# Lecture Notes: Point Mutations in a Minibinder Against FolD

The target is the bacterial bifunctional protein FolD.

Target sequence: MTEEELLACVDRLNNDTDVDGFIIQLPLPAHINKQRIIERIDYRKDVDGFHPVNVGRLAIGLPCYISATPLGILTLMRRYGIKTSGKKCVILGRSNIVGKPMSQLMMQKHYGDTTVTVCHSHSANLEEECRQADILIAAIGKPEFVKADMVKEGAVVIDVGTTRVPDPTRKSGFRLCGDVRFDEVASKCSYITPVPGGVGPMTICMLMLNTLAAGKKAYYD

Starting binder, 63 residues: MDEEEDFLKKFSKKSLNSEERFELIKKLFKKEGMEDELEGDDAKHLKAYFVYFYFENKFKFFN

Modelled complex:
């Protein structure tokens, strides 16, 4: 399939009055410009929340589709009764998919209402920032990067990592590995999410809620 | 292994009606303890309105 063929498919979906929302599953092959495809999607049907209109509306607090992973993380914390307001939240990673939208959700009054620090590979004091976190969100894409000496007692640790590592004991030949070394960090935490079985399933639930919202025309006419 | 991908593949089948799609959502939400997030009439909104597209035409989109 060429980029032009995929764009034509997007145009058909945009114009189909029986389609309230759709996603184009990433990653795309190297010959297709991902951003060109994303920007072609009608932002009113962008249930993934990656179109720049939804990204911008999230940033300024307007109704919009919020990407599923950041939304799922916040929903998880709320459903476990984790109080976030006024807490220190450290986010490891600054991707368009997780880190950036997560920082917007966690800083905003109506969502996390936290003090947010975003760390990345060029952060000079990364480990010390992690040690100060009441809430640590690990989305850096490095298996078992977060270790016990990076986490304070009683912290909430959310592991977003989904690195596929070889595992010949599995039918697929691989297993999912998180960014947090669970076996040494978990005993220090008030709450910790596992990989798999933590953030991933919640992400799909949030995508289904966005899809239902599209069908209800909750955010756009 | 990719249970989330398998769910999306199944959910996106064109042959499903809205009630069948909503049953898949209910099973997922029950498994995750999220069933209180669903309303009893939500199936009506899925009948005409949700499409999942997967690259290389491995999945058909819209009902």

Every structure and every outcome below is a computed prediction, and nothing here has been measured in the laboratory.

1. The first mutant carries E to N at position 32, in the binder's second helix. The mutation is predicted to be neutral against the template, meaning the best design so far, which here is the starting binder. In the template, E32 packs against the target's P201 and C205; N32 keeps C205 but loses P201. Elsewhere, the binder's F50 picks up the target's F22. E32 presents a charged group to two largely nonpolar neighbours, so a smaller, uncharged side chain probably gives up little. The template stays as it was.

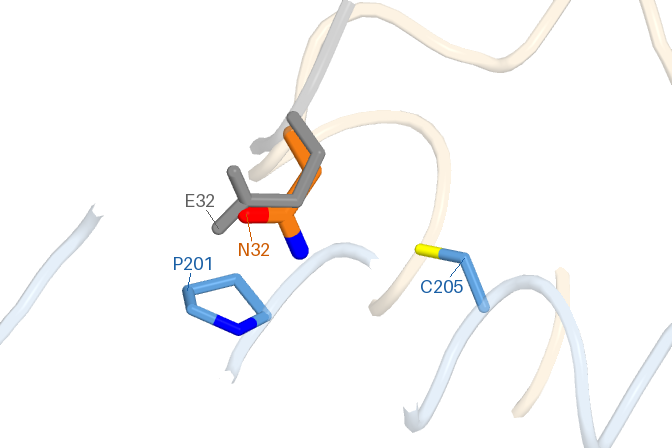
E to N at position 32, with the old side chain in gray, the new one in orange and the target's P201 and C205 in blue. Dashes in these pictures mark polar contacts in a single prediction; the discussion ignores those that don't recur across predictions.

2. The next mutant has Y to W at position 52, on the binder's strand. It comes out level with the template, which is kept. Y52 packs on the target's I23 and Q25 and hydrogen-bonds to Q25, and W52 does all of this too. The one recorded loss is at a distance, where the binder's F55 no longer packs on the target's M1. Both side chains are large aromatics with a polar group, which may be why the model treats them as interchangeable here.

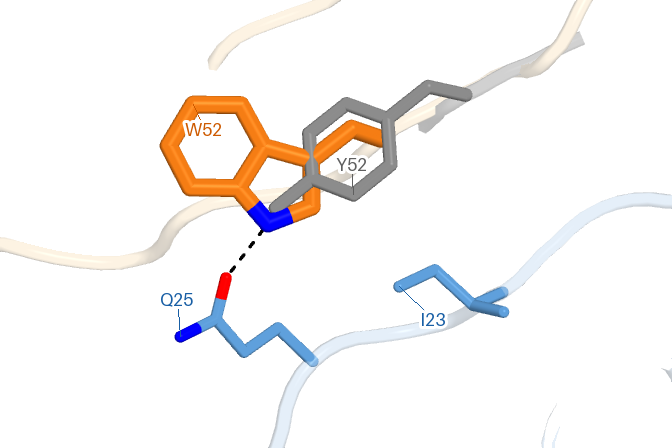
Y to W at position 52, beside the target's I23 and Q25.

3. This mutant carries F to M at position 7, in the first helix. The mutation is predicted to be deleterious, and the template is retained. F7 packs on two nonpolar target residues, I204 and M208. M7 has only a marginal contact with I204 and none with M208, and F55 again loses the target's M1. Methionine is nonpolar too, so polarity is not the problem; more likely, it fails to replace the broad aromatic ring that covers both residues.

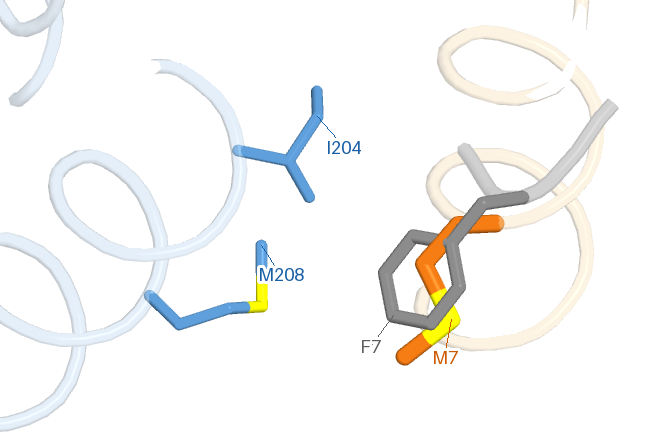
F to M at position 7, beside the target's I204 and M208.

4. Here the mutation is D to H at position 41, in the loop after the third helix. It is predicted to be beneficial, and this mutant becomes the new template. D41 has no lasting contact with the target, whereas H41 packs on the target's L212. The change has a price, since the binder's E39 loses its salt bridge with the target's K216. A plausible reading is that the histidine ring suits a nonpolar neighbour better than a small charged aspartate does.

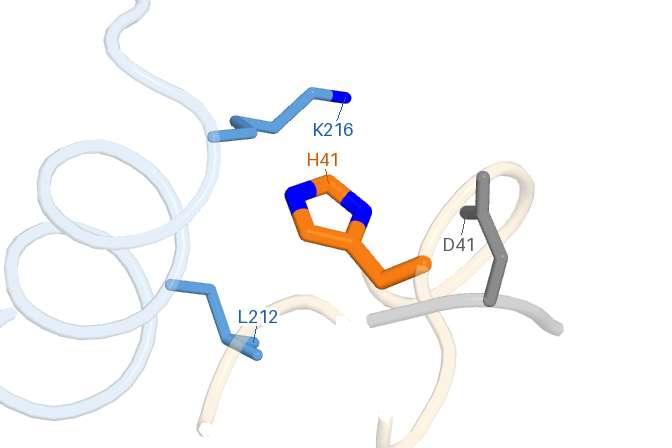
D to H at position 41, with the old binder laid onto the new pose, beside the target's L212 and K216.

5. Two mutations come together: D to E at position 36, in the third helix, and Y to N at position 49, at the start of the strand. Predicted affinity is essentially unchanged, so the template stands. E36 keeps the salt bridge that D36 makes with the target's R79, as expected when one acid replaces another. N49 touches the target's D18 to G21 only lightly, where Y49 had packed on D18 and V19 and paired with D18 through the backbone. Other contacts go as well: E37 with the target's R79, A48 with D20 and F50 with I23. The contacts alone do not explain why so many losses cost nothing.

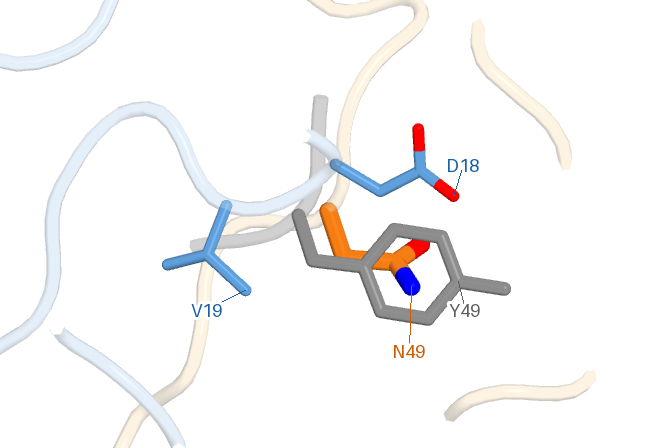
Y to N at position 49, beside the target's D18 and V19.

6. The mutant has E to L at position 37, in the third helix. The prediction is neutral, and the template does not change. E37 forms a salt bridge with the target's R79; L37 gives that up and packs on the target's L209 instead. F55 gains the target's L6, while F50 loses L207. One kind of contact seems to be traded for another, with a nonpolar side chain meeting a nonpolar partner in place of a charge pair.

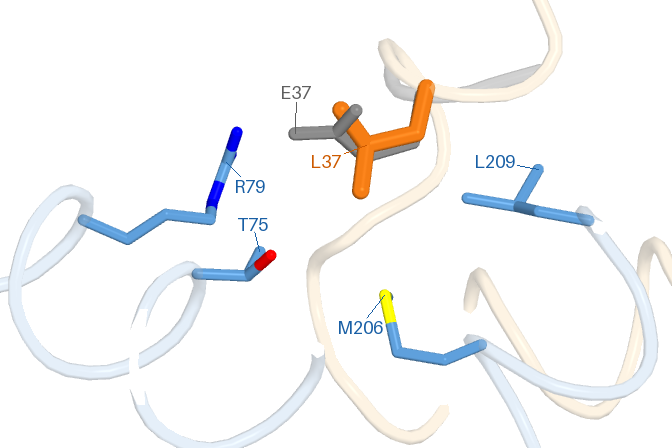
E to L at position 37, beside the target's T75, R79, M206 and L209.

7. F to I at position 29, in the second helix, is combined with Y to N at position 49. The modelled interaction gets weaker, and the template is kept. F29 packs on the target's C205, M208 and L209; I29 holds C205 and L209 but loses M208. N49 keeps its backbone pairing with D18 and loses its side-chain packing. There are gains too: M34 reaches the target's M206, E37 reaches L209, and G40 makes a backbone hydrogen bond to K216. Y to N was neutral in its earlier pairing, which points towards the smaller, non-aromatic isoleucine as the weak spot, but this mutant does not separate the two.

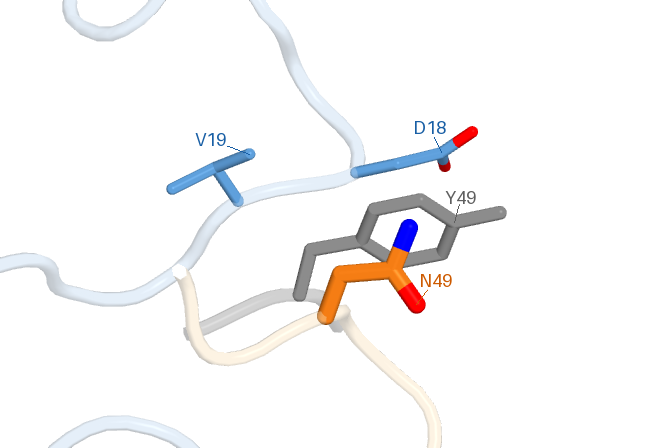
Y to N at position 49, beside the target's D18 and V19.

8. This mutant pairs A to G at position 48 with Y to R at position 49, where the loop runs into the strand. It comes out ahead in the prediction and becomes the new template. G48 touches the target's D18 and D20 only lightly, where A48 had packed on D18, V19 and D20. R49 keeps Y49's packing on D18 and V19, pairs through the backbone with both D18 and D20, and adds a salt bridge with D16. The binder's F50 shifts, gaining the target's D20 and G215 and losing I23, V47 and L207. A positive side chain fits this acidic stretch of the target, though the gain belongs to the pair and cannot be assigned to either mutation.

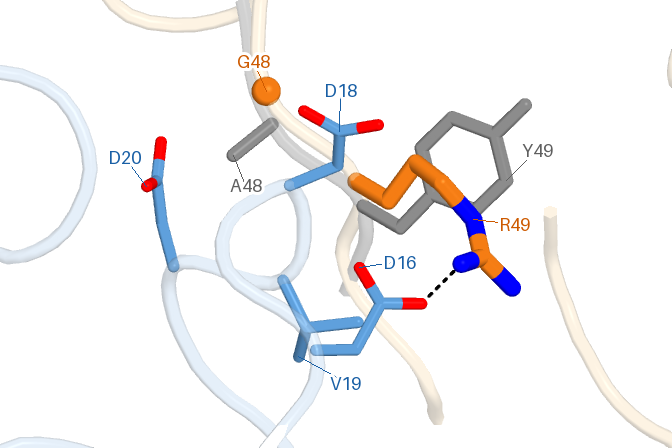
Y to R at position 49 and A to G at position 48, beside the target's D16, D18, V19 and D20.

9. The mutation is D to K at position 36. It is predicted to be neutral, so the template carries on. K36 has no steady contact with the target, and the salt bridges from both D36 and E37 to the target's R79 disappear. In partial exchange, E32 makes a backbone hydrogen bond to R79, and M34 packs on the target's T75. Placing a positive charge near an arginine would normally look unfavourable, so the result suggests that the salt bridge at position 36 contributes little to the prediction.

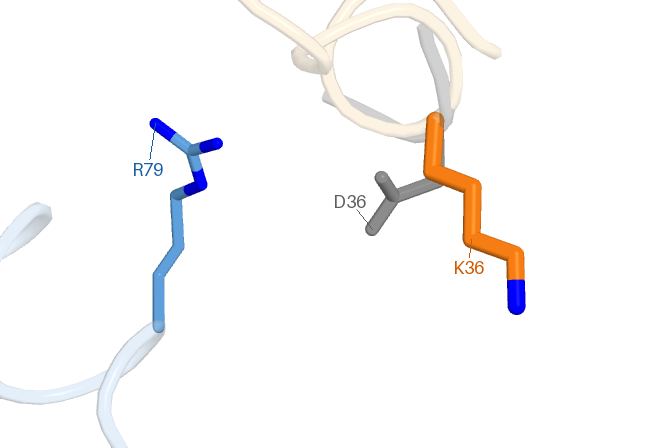
D to K at position 36, beside the target's R79.

10. Next is R to K at position 49. Predicted affinity holds steady, and the arginine version remains the template. K49 preserves the backbone pairing with the target's D18 and D20 and the packing on D18 and V19, but the salt bridge with D16 is gone. The positive charge itself is conserved, and the D16 bridge does not appear to be decisive.

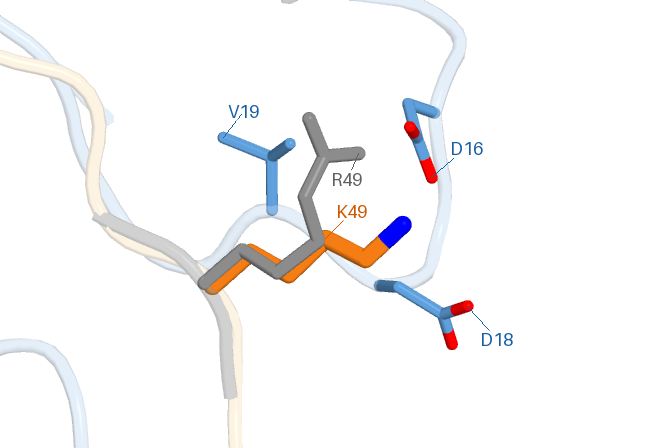
R to K at position 49, beside the target's D16, D18 and V19.

11. This mutant carries D to L at position 42, in the loop before the strand. The outcome is a tie, and the template is unchanged. Both D42 and L42 graze the target's L212 and do no more. Contacts shift elsewhere: D2 gains a salt bridge with the target's R164, E5 a hydrogen bond to Q25, and F50 packing on I23, while G40 loses its bond to K216, R49 its packing on D18, and F50 its packing on D20. A side chain with so little contact probably has little influence, whatever its polarity.

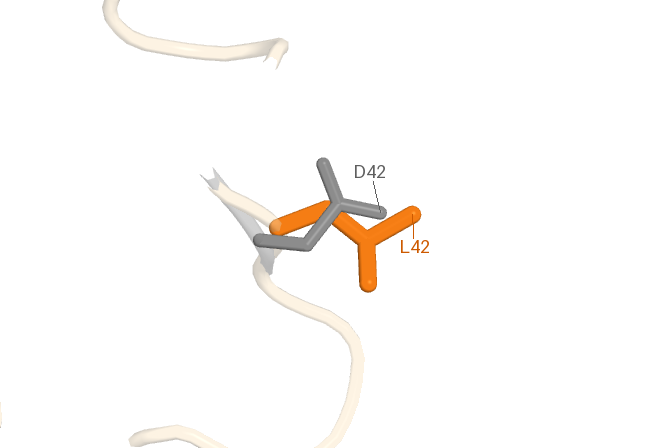
D to L at position 42, with no target residue close enough to be drawn.

12. D to E at position 36 is now tried alone. It is predicted to be neutral, and the template stays. E36 makes the same salt bridge with the target's R79 as D36 does, and M34 gains packing on T75. The two side chains share a charge and differ mainly in length, so a similar result is unsurprising.

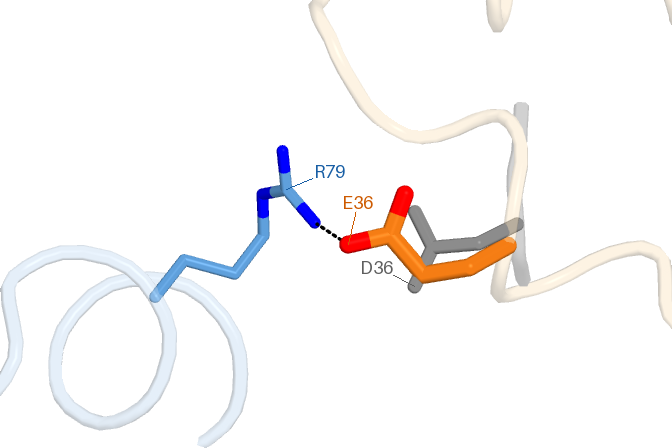
D to E at position 36, beside the target's R79.

13. Four mutations arrive together: E to R at position 32, E to K at position 37, L to S at position 38 and H to Y at position 41. The mutant is predicted to perform about as well as the template, which is kept. R32 still packs on the target's P201 and C205. K37 swaps a salt bridge with R79 for a like charge nearby, but packs on L209. S38 loses L38's light touch on L209 and L212. Y41 keeps L212 and K216 and adds L209 and A213. Extra packing by the larger ring may offset losses elsewhere, but the individual effects cannot be separated.

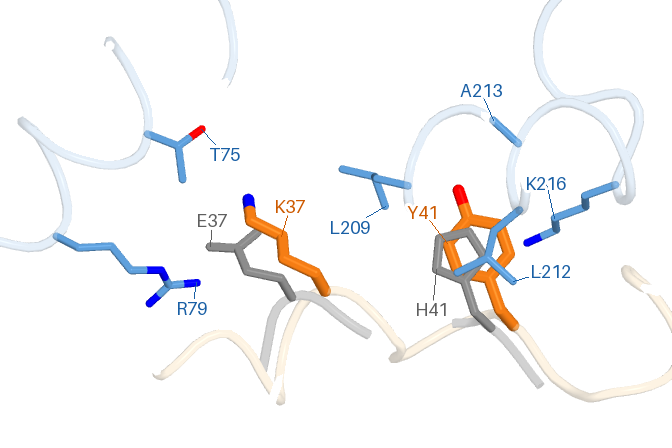
H to Y at position 41 and E to K at position 37, beside the target's T75, R79, L209, L212, A213 and K216.

14. The mutant combines F to D at position 29 with F to Q at position 50. It falls far behind in the prediction, and the template is retained. F29 packs on the target's C205, M208 and L209, and F50 on D20, G21, T211 and G215. For the mutant, the model finds no placement it trusts, so no new contacts can be read. Replacing two large nonpolar rings with a charged and a polar side chain probably removes much of what holds the modelled complex together, though the share of each is unknown.

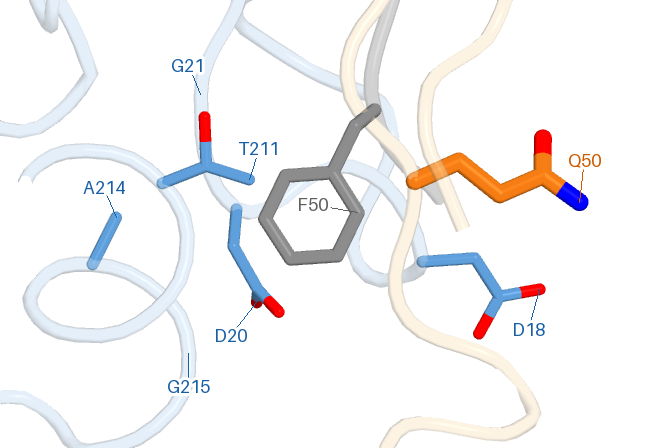
F to Q at position 50, beside the target's D18, D20, G21, T211, A214 and G215.

15. Another four-part mutant carries I to V at position 25, M to L at position 34, E to L at position 37 and F to I at position 53. The modelled interaction gets stronger, and this mutant becomes the new template. V25 keeps the target's M208 but loses L212. L34 matches M34's packing on R79, M202 and C205. L37 exchanges the R79 salt bridge for packing on L209. I53 keeps its backbone pairing with I23 and Q25 and its packing on I24, gains L13, and loses M1 and L6. All four new side chains are nonpolar, which suits the mostly nonpolar surroundings, but E to L was neutral alone on an earlier template, and the source of the gain stays open.

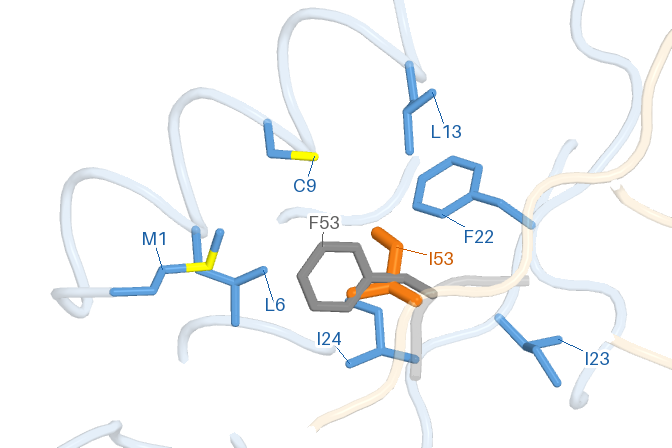
F to I at position 53, beside the target's M1, L6, C9, L13, F22, I23 and I24.

16. E to Y at position 32 is joined by K to I at position 60, in the loop near the binder's end. The pair is predicted to be deleterious, and the template remains. Y32 keeps the target's P201 but loses C205. I60 only brushes M1, where K60 had no steady contact. H41 also loses K216, and F50 trades I23 and V47 for D20. The bulky tyrosine may fit less well at position 32 than glutamate, but the second mutation keeps that uncertain.

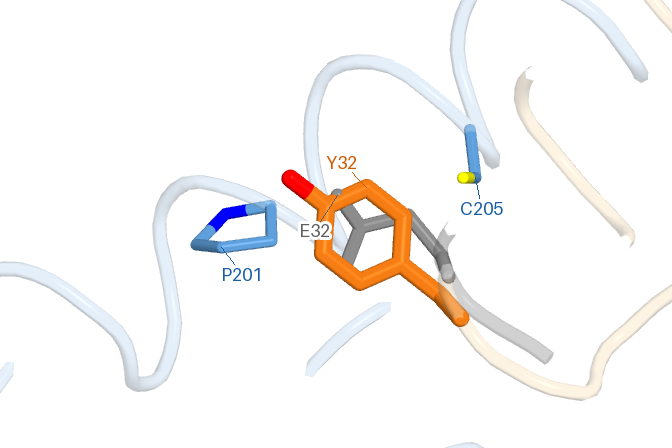
E to Y at position 32, beside the target's P201 and C205.

17. The mutant carries F to V at position 29, H to T at position 45, G to Y at position 48 and F to I at position 50. Predicted affinity is far lower, and the template is not replaced. V29 holds only C205 of F29's three partners. T45 still packs on K216, and Y48 packs on D18 and D20. I50 keeps T211, loses I23 and V47, and gains D20 and G21. The binder's F59 also drops R164. Two aromatic rings shrink at once, which probably hurts, but four mutations are mixed here.

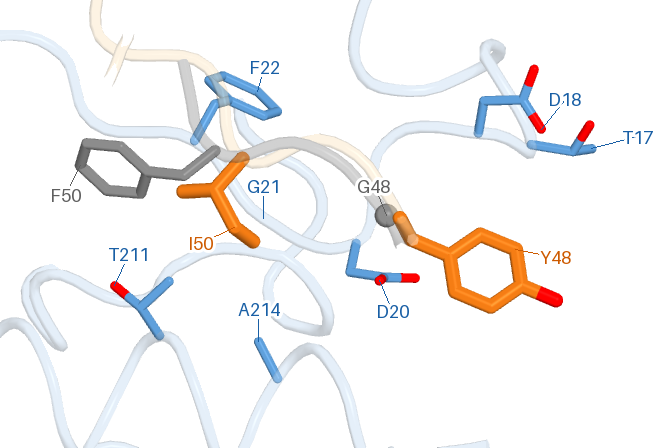
F to I at position 50 and G to Y at position 48, beside the target's T17, D18, D20, G21, F22, T211 and A214.

The best design overall is the mutant from paragraph 15, predicted to be far better than the starting binder.

Final binder: MDEEEDFLKKFSKKSLNSEERFELVKKLFKKEGLEDLLEGHDAKHLKGRFVYIYFENKFKFFN

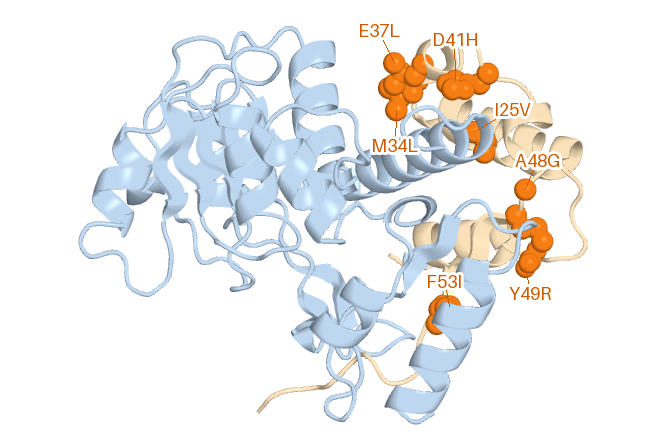
The whole final complex, with the target in pale blue, the binder in pale orange and the side chains that differ from the start as orange spheres.

What does this target want from a binder? The predictions favor a nonpolar helical face against the target's I204, C205, M208 and L209. Position 7 wants phenylalanine, the clearest single-mutation lesson here. Position 29 also seems to want it: isoleucine, aspartate and valine all come out behind, though always with companion mutations. Position 50 probably needs a large nonpolar ring, with the same caution.

Along the strand, backbone pairing with the target's D18 to Q25 recurs in the final model. Position 52 accepts either tyrosine or tryptophan, and position 49 accepts arginine or lysine beside the acidic stretch. Position 41 favors a ring over aspartate. Position 37 tolerates leucine, and position 36 tolerates either charge, so salt bridges with the target's R79 look optional. Avoid shrinking or adding polarity to the buried aromatics, and be wary of tyrosine at position 32.